# Fitting a minibinder to single-stranded DNA-binding protein

How can a helix grip a surface that mixes charged, polar and greasy side chains? This site on single-stranded DNA-binding protein spreads all three across its strands and loops, and any polar group that a binder buries there gives up its contact with water. The binder here is a helical protein of 80 residues.

Target sequence: MAGINKVILVGNLGQKPEIKYATNGNAITNLSIATSESWTDRATGQKQEKTEWHRVSVFGKLAEIIGQYCDKGSKLYVEGKLQTRKWQDQSGADRYTTEVVVSGFGGTIQMLDSRNTAGASTPAPQQQQAAPQSAPIQQSQTPVADPITPVDNSGFDDDIPF

Starting binder: SPAEMLEDLQLAALRLLFDFQDLIKKMEKEGDTDVDVIKRAYAELEKFLAENGLADDEDAREIHAEARALMEKMIAKYQQ

Structure prediction before any mutation:
């Protein structure tokens, strides 16, 4: 039965990664990655934020690279797939853990903050910021959740090689 | 694809080996010497390999051997 199992995350590491090795040299790094959504509460004008934490397991050479070059707070782009495993805890009870798995087959992971060029883009207009702002958005009868256009994506380079 | 499915199974087996190691590390930290816990966890790994046709896969054999060696070491340690 065909289907799609793909997860994409852009977020920040919650802890410095640690690498584990099997005796035969196979490696894993376990990551906890935060993704956040923010909006302005229409009733109060206050900014609100919700953070979700994701379990990510990286295998093989990618694991070694991530464990070597990343720290708490590193921003990562992740492509992987969901996988659930069954295991027994110390009491003998079945437990199920679902995580995003990244391996050399079909997965990728890129460090998004390893370059130091702010707005490393060409001077082509982009954006700055305000990218093109869409027409000014008035704070009016729009649905909840922040309807503003994204402010910009400054501060990142766009050509991190792996 | 068949190659992708095999890799997925090999990685799941590797993950189970690391879960087994983590269980043993937790038991040592807590002073838990119940060898039946170790035997059950090893049996689940072995069952996974058998049920998914990995008994003859070279990577899975290495994983199995490592898990078995760790189980035997801990049983000998805790049954002194």

Every structure and change in binding below is computed, not measured. Each variant is compared with the parent, the best design so far, and replaces it only if it ranks higher.

## 1. Variant D19S

Q: Binder Asp19, on helix 1, forms a salt bridge with target Arg85. Assuming the D19S variant were built, would it beat the parent at binding?

A: Probably not; it is predicted to fall short. The variant cannot be placed reliably on the target, so its contacts are unknown. A short, neutral serine plausibly cannot replace the charge pair. Asp19 stays.

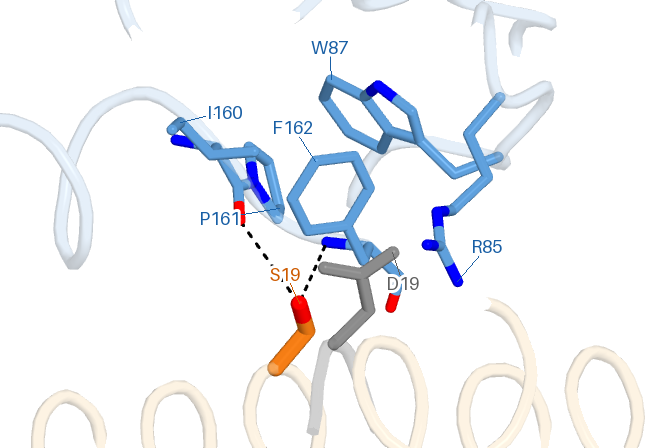
D19S beside target Arg85, Trp87 and Ile160, with the old side chain gray, the new one orange and target residues blue. The close-ups each come from a single predicted structure, whose polar contacts are dashed; only those that persist from model to model count as bonds in the text.

## 2. Variant E30A

Q: Binder Glu30, on helix 1, hydrogen-bonds to target Gln90. Might the E30A variant be expected to bind more poorly?

A: No; predicted binding is similar. Alanine only grazes Gln90, while binder Asp19 gains contact with target Trp87 and binder Glu44 pairs with target Lys86. The lost hydrogen bond seems to be worth little. The parent is unchanged.

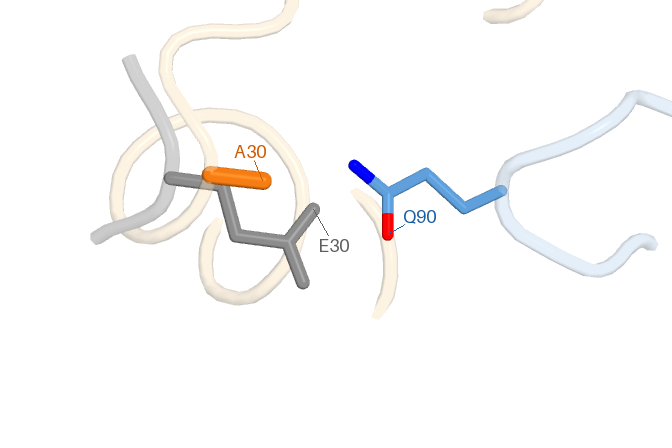
E30A beside target Gln90.

## 3. Variant A12R

Q: Binder Ala12, on helix 1, scarcely reaches target Gln83. Is the A12R variant a stronger binder?

A: Yes, it is modelled as stronger. Arg12 lies against Gln83, which also gains a hydrogen bond from binder Asp8. The longer side chain probably spans a gap that alanine leaves open. A12R is carried forward.

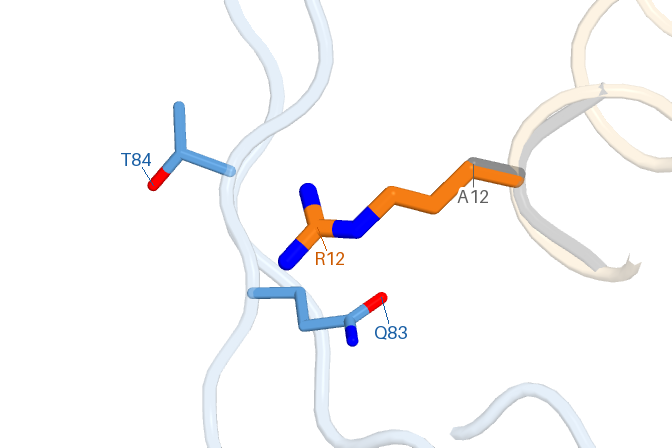
A12R near target Gln83 and Thr84, with the old binder laid onto the new pose.

## 4. Variant E44V

Q: Binder Glu44, on helix 2, rests against target Gln88. Does E44V do anything to binding at all?

A: Not really; the prediction is neutral. Valine still meets Gln88, suggesting that this contact needs no charge. Among other shifts, binder Val37 moves from target Gln90 to Gly92, and binder Asp32 loses its hydrogen bond to Gln90. Glu44 stays.

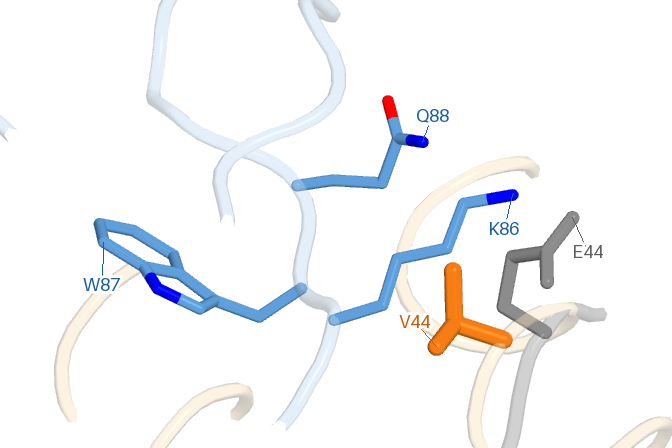
E44V with target Lys86, Trp87 and Gln88.

## 5. Variant D8L

Q: Binder Asp8, on helix 1, makes a salt bridge with target Lys81 and a hydrogen bond to target Gln83. Is it true that D8L would impair recognition of the target?

A: True; recognition is predicted to suffer, and no dependable bound arrangement emerges. Leucine is close to aspartate in shape but can make neither polar interaction, which may explain the decline. Asp8 is retained.

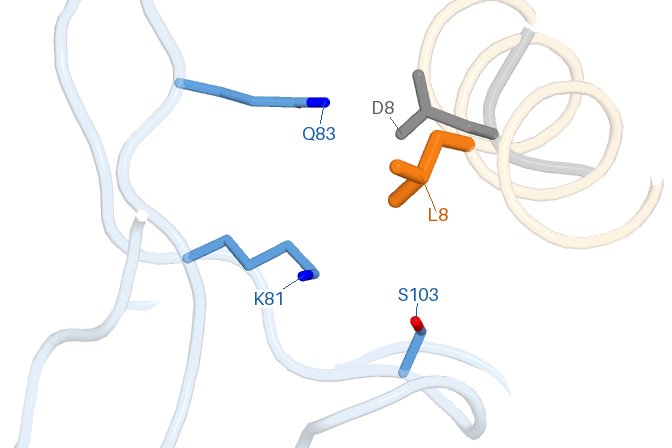
D8L with target Lys81, Gln83 and Ser103.

## 6. Variant D32E

Q: Binder Asp32, in a loop, hydrogen-bonds to target Gln90. Could D32E give the binder a tighter hold?

A: Yes, the computed hold is tighter. Yet Glu32 has no lasting contact with the target, and the only gain is binder Val37 against target Gly92. The extra methylene may let the loop settle differently, but the contacts leave the result largely unexplained. D32E joins the parent.

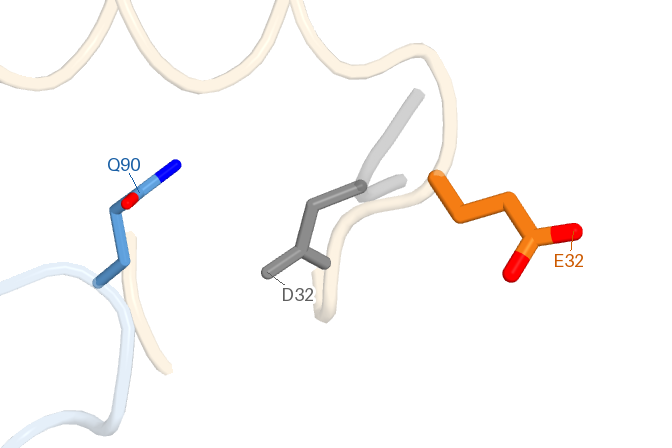
D32E near target Gln90.

## 7. Variant D8T with L14F

Q: On helix 1, binder Asp8 engages target Lys81 and Gln83, while binder Leu14 sits against target Asn26 and Phe59. If a variant with D8T and L14F were built, would it outdo the parent?

A: Probably not; it is predicted to fall far short. Its placement on the target is uncertain. Threonine removes a charge and phenylalanine may crowd its neighbours, but the two effects cannot be separated. Neither substitution is kept.

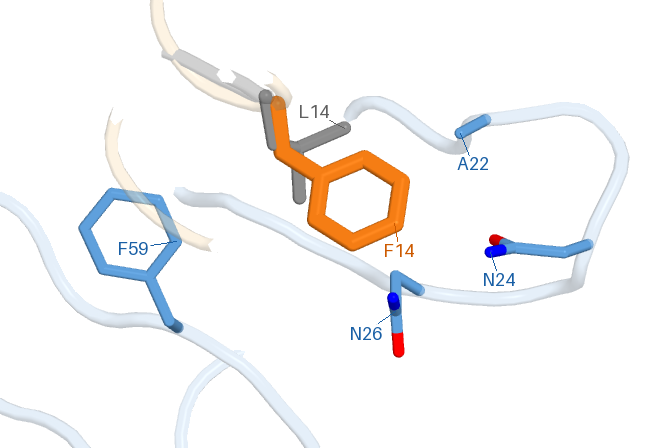
L14F with target Ala22, Asn24, Asn26 and Phe59.

## 8. Variant E62R

Q: Binder Glu62, on helix 3, hydrogen-bonds to target Asn24. Might poorer binding be expected from E62R?

A: No; binding is expected to be similar. Arg62 finds no regular partner on the target. Since reversing the charge and losing the bond make little difference, this position is probably peripheral. Glu62 remains.

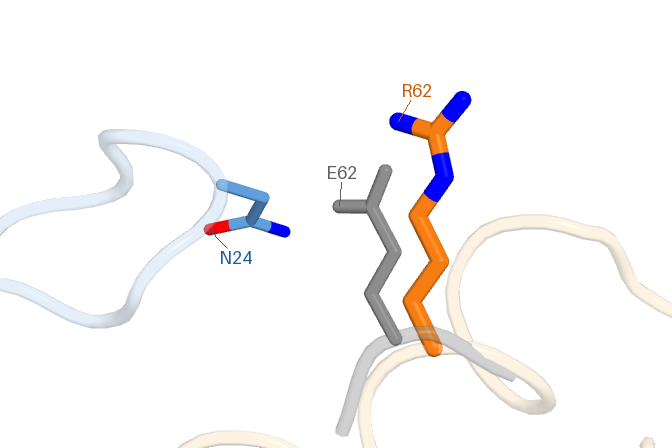
E62R beside target Asn24.

## 9. Variant L11N

Q: Binder Leu11, on helix 1, leans on target Phe59. Does L11N make a stronger binder?

A: Yes, a stronger one by prediction. Asn11 still lies against Phe59, so the contacts do not explain the gain. A smaller, polar amide may suit the partly polar surroundings of that ring. L11N is carried forward.

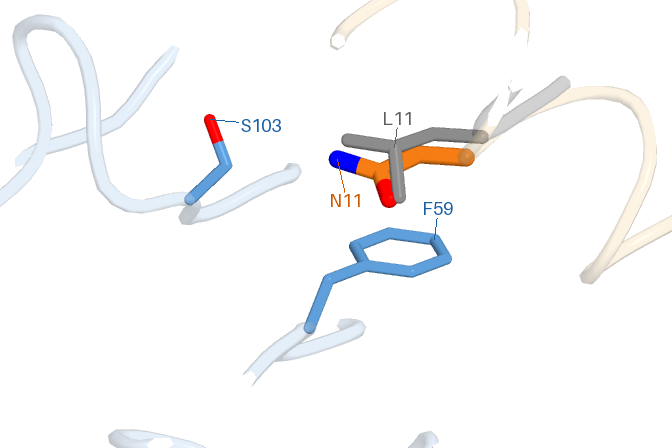
L11N with target Phe59 and Ser103.

## 10. Variant D8F

Q: Binder Asp8 still pairs with target Lys81 and hydrogen-bonds to target Gln83. Does D8F affect binding at all?

A: Yes, it greatly weakens predicted binding. Phe8 presses against Gln83 but makes neither polar interaction. Binder Arg12 shifts from target Gln83 to Arg85, and binder Arg40 loses its hydrogen bond to the backbone of target Gly92, although binder Glu7 gains one to target Ser103. The missing carboxylate is a likely cause, as with leucine, and the bulky ring may also displace Arg12. Asp8 stays.

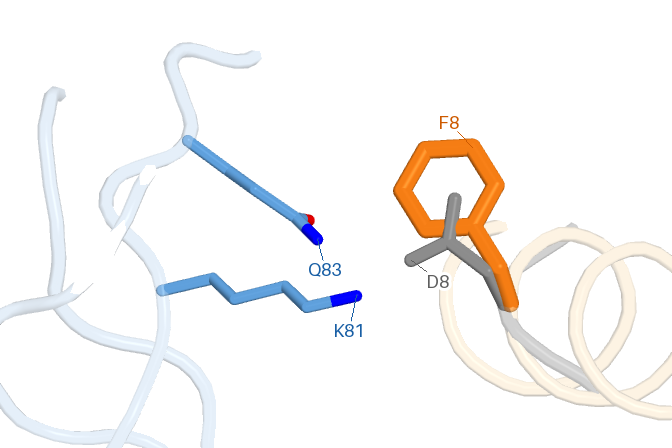
D8F with target Lys81 and Gln83.

## 11. Variant A41L

Q: Binder Ala41, on helix 2, just brushes target Gln88. Consider the statement that A41L would impair recognition. Is it true?

A: True; modelled recognition is impaired. Leucine also only brushes Gln88, while binder Asp19, Lys26 and Val37 lose contact with target Trp87, Gln90 and Gly92, respectively. The added bulk may disturb how the helices sit against the target. Ala41 is retained.

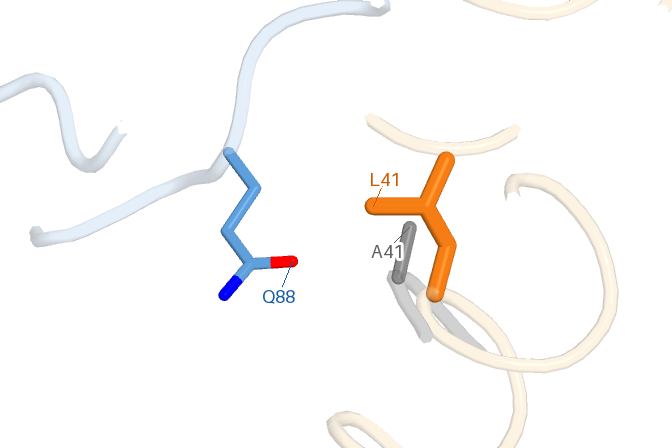
A41L near target Gln88.

## 12. Variant R12N with D22T

Q: On helix 1, binder Arg12 lies against target Gln83, and binder Asp22 forms a salt bridge with target Lys20. Could R12N and D22T together tighten the hold?

A: No, the predicted hold is far looser. Asn12 hardly reaches Gln83, and Thr22 trades the salt bridge for contact with target Pro161. Binder Asp8 also loses its bond to Gln83, and binder Arg15 leaves target Phe59. Shorter reach at position 12 or lost charge at either position could be responsible. Both substitutions are dropped.

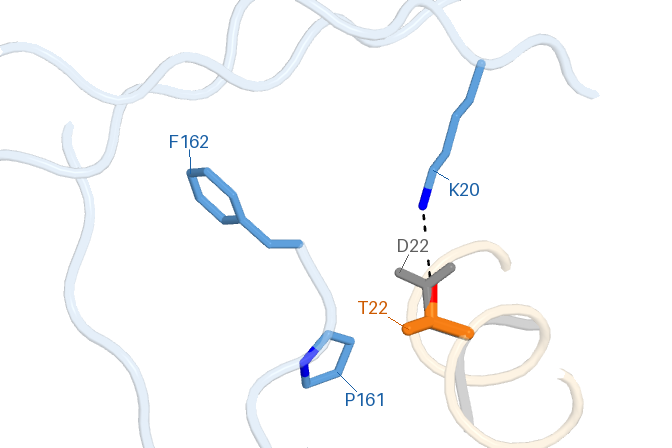
D22T with target Lys20, Pro161 and Phe162.

## 13. Variant E44R

Q: In the current parent, binder Glu44 forms a salt bridge with target Lys86 and touches target Gln88. Assuming the E44R variant were built, would it bind better?

A: Probably not; it is computed to fall short. Arg44 lies against target Trp87 instead, and binder Arg15, Asp19 and Leu23 lose contact with target Phe59, Trp87 and Asp89, respectively. Because valine is tolerated in an earlier parent, the trouble is more likely a long, positive side chain near Lys86 than the missing acid. Glu44 stays.

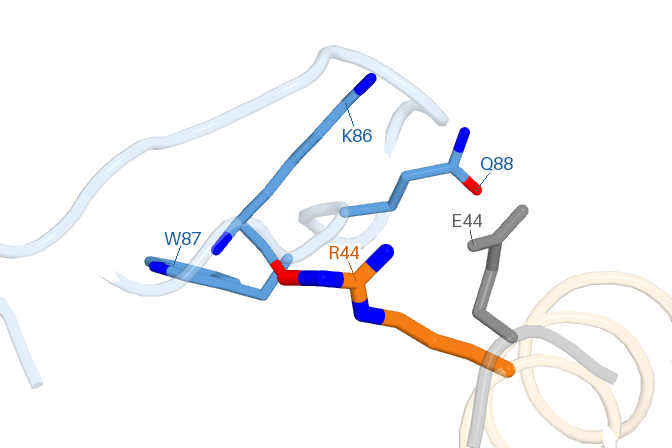
E44R with target Lys86, Trp87 and Gln88.

## 14. Variant R12G

Q: Binder Arg12 rests on target Gln83. Might the R12G variant be expected to bind more poorly?

A: Yes, much poorer binding is expected. Gly12 keeps no contact with the target, and binder Asp8, Met27 and Arg40 lose their links to target Gln83, Gln90 and Gly92, respectively. Glycine has no side chain to span the gap and may also loosen helix 1. The parent stands.

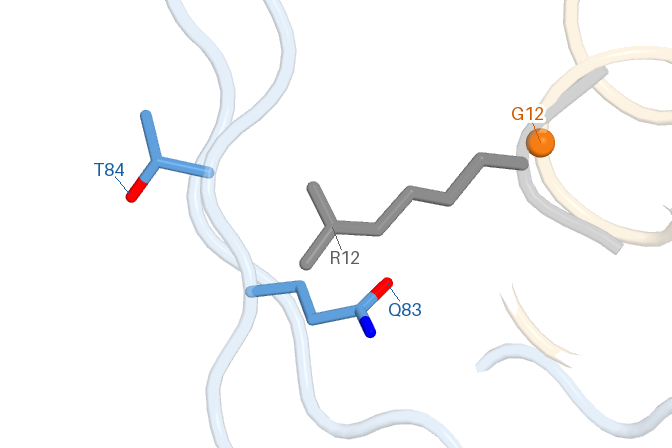
R12G near target Gln83 and Thr84.

## 15. Variant R12K with E30A

Q: Binder Arg12 contacts target Gln83, and binder Glu30 hydrogen-bonds to target Gln90. Is the variant with R12K and E30A a stronger binder?

A: Yes, it is predicted to be stronger. Lys12 lies along target Gln83 and Arg85 and hydrogen-bonds to the backbone of Thr84, while Ala30 only skims Gln90. Binder Glu4 gains a salt bridge with target Lys81 and binder Leu16 meets Arg85, though binder Asp8 loses its bond to Gln83. E30A alone is neutral in an earlier parent, which hints that the flexible lysine is responsible, but R12K is not tested alone. Both are carried forward.

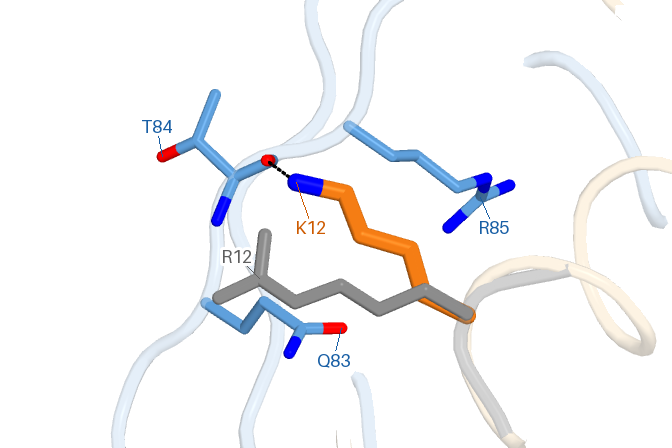
R12K with target Gln83, Thr84 and Arg85.

## 16. Variant P2A

Q: Binder Pro2, at the start of helix 1, has no consistent contact with the target. Does P2A do anything to binding?

A: Not really; the computed effect is neutral. Ala2 likewise stays clear of the target. The salt bridge between binder Glu4 and target Lys81 disappears, suggesting that it contributes little. Pro2 remains.

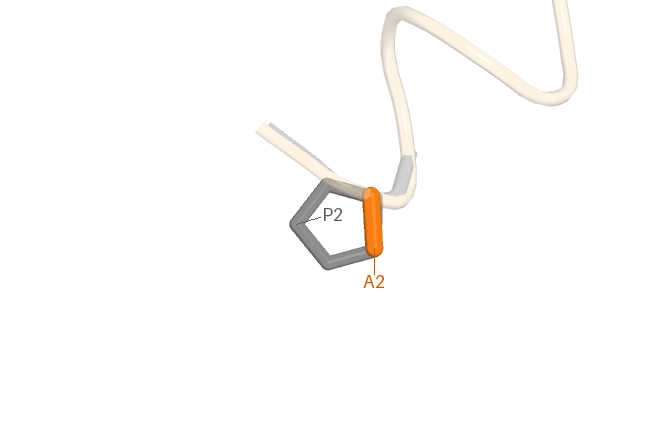
P2A, with no target residue close enough to be drawn.

## What the target wants from a binder

The best design is variant 15, which carries L11N, A12K, E30A and D32E relative to the start. It is predicted to bind far better than the starting binder, and its interface is modelled with confidence.

Final binder: SPAEMLEDLQNKALRLLFDFQDLIKKMEKAGETDVDVIKRAYAELEKFLAENGLADDEDAREIHAEARALMEKMIAKYQQ

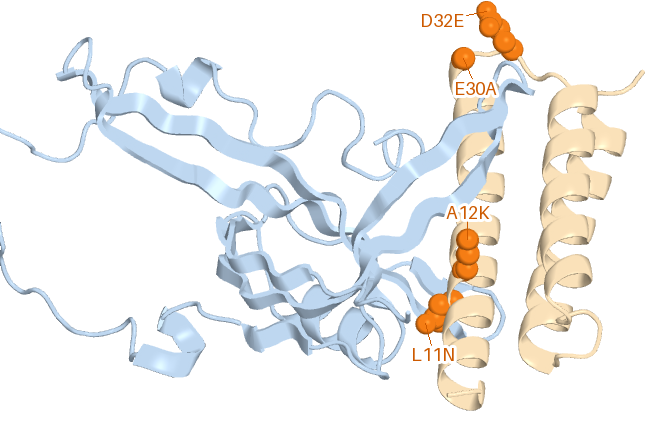
The whole final complex, with the target pale blue, the binder pale orange and the side chains that differ from the start as orange spheres.

Helix 1 carries most of the modelled interface. The predictions favor aspartate at binder positions 8 and 19, facing target Lys81 and Arg85. They also favor a long, positive side chain at position 12 beside target Gln83, asparagine over leucine at position 11 against target Phe59, and glutamate at loop position 32.

Binder Asp22, paired with target Lys20, and binder Leu14, against target Asn26, look worth keeping, though neither is changed alone. Binder Arg15 and Phe18 sit over target Ile28 and its neighbours, but their importance is untested. Binder positions 2, 30 and 62 tolerate the substitutions tried.

The predictions argue against removing the acid at position 8 or 19, placing a short side chain at 12, enlarging Ala41 to leucine, or putting arginine at 44, near target Lys86.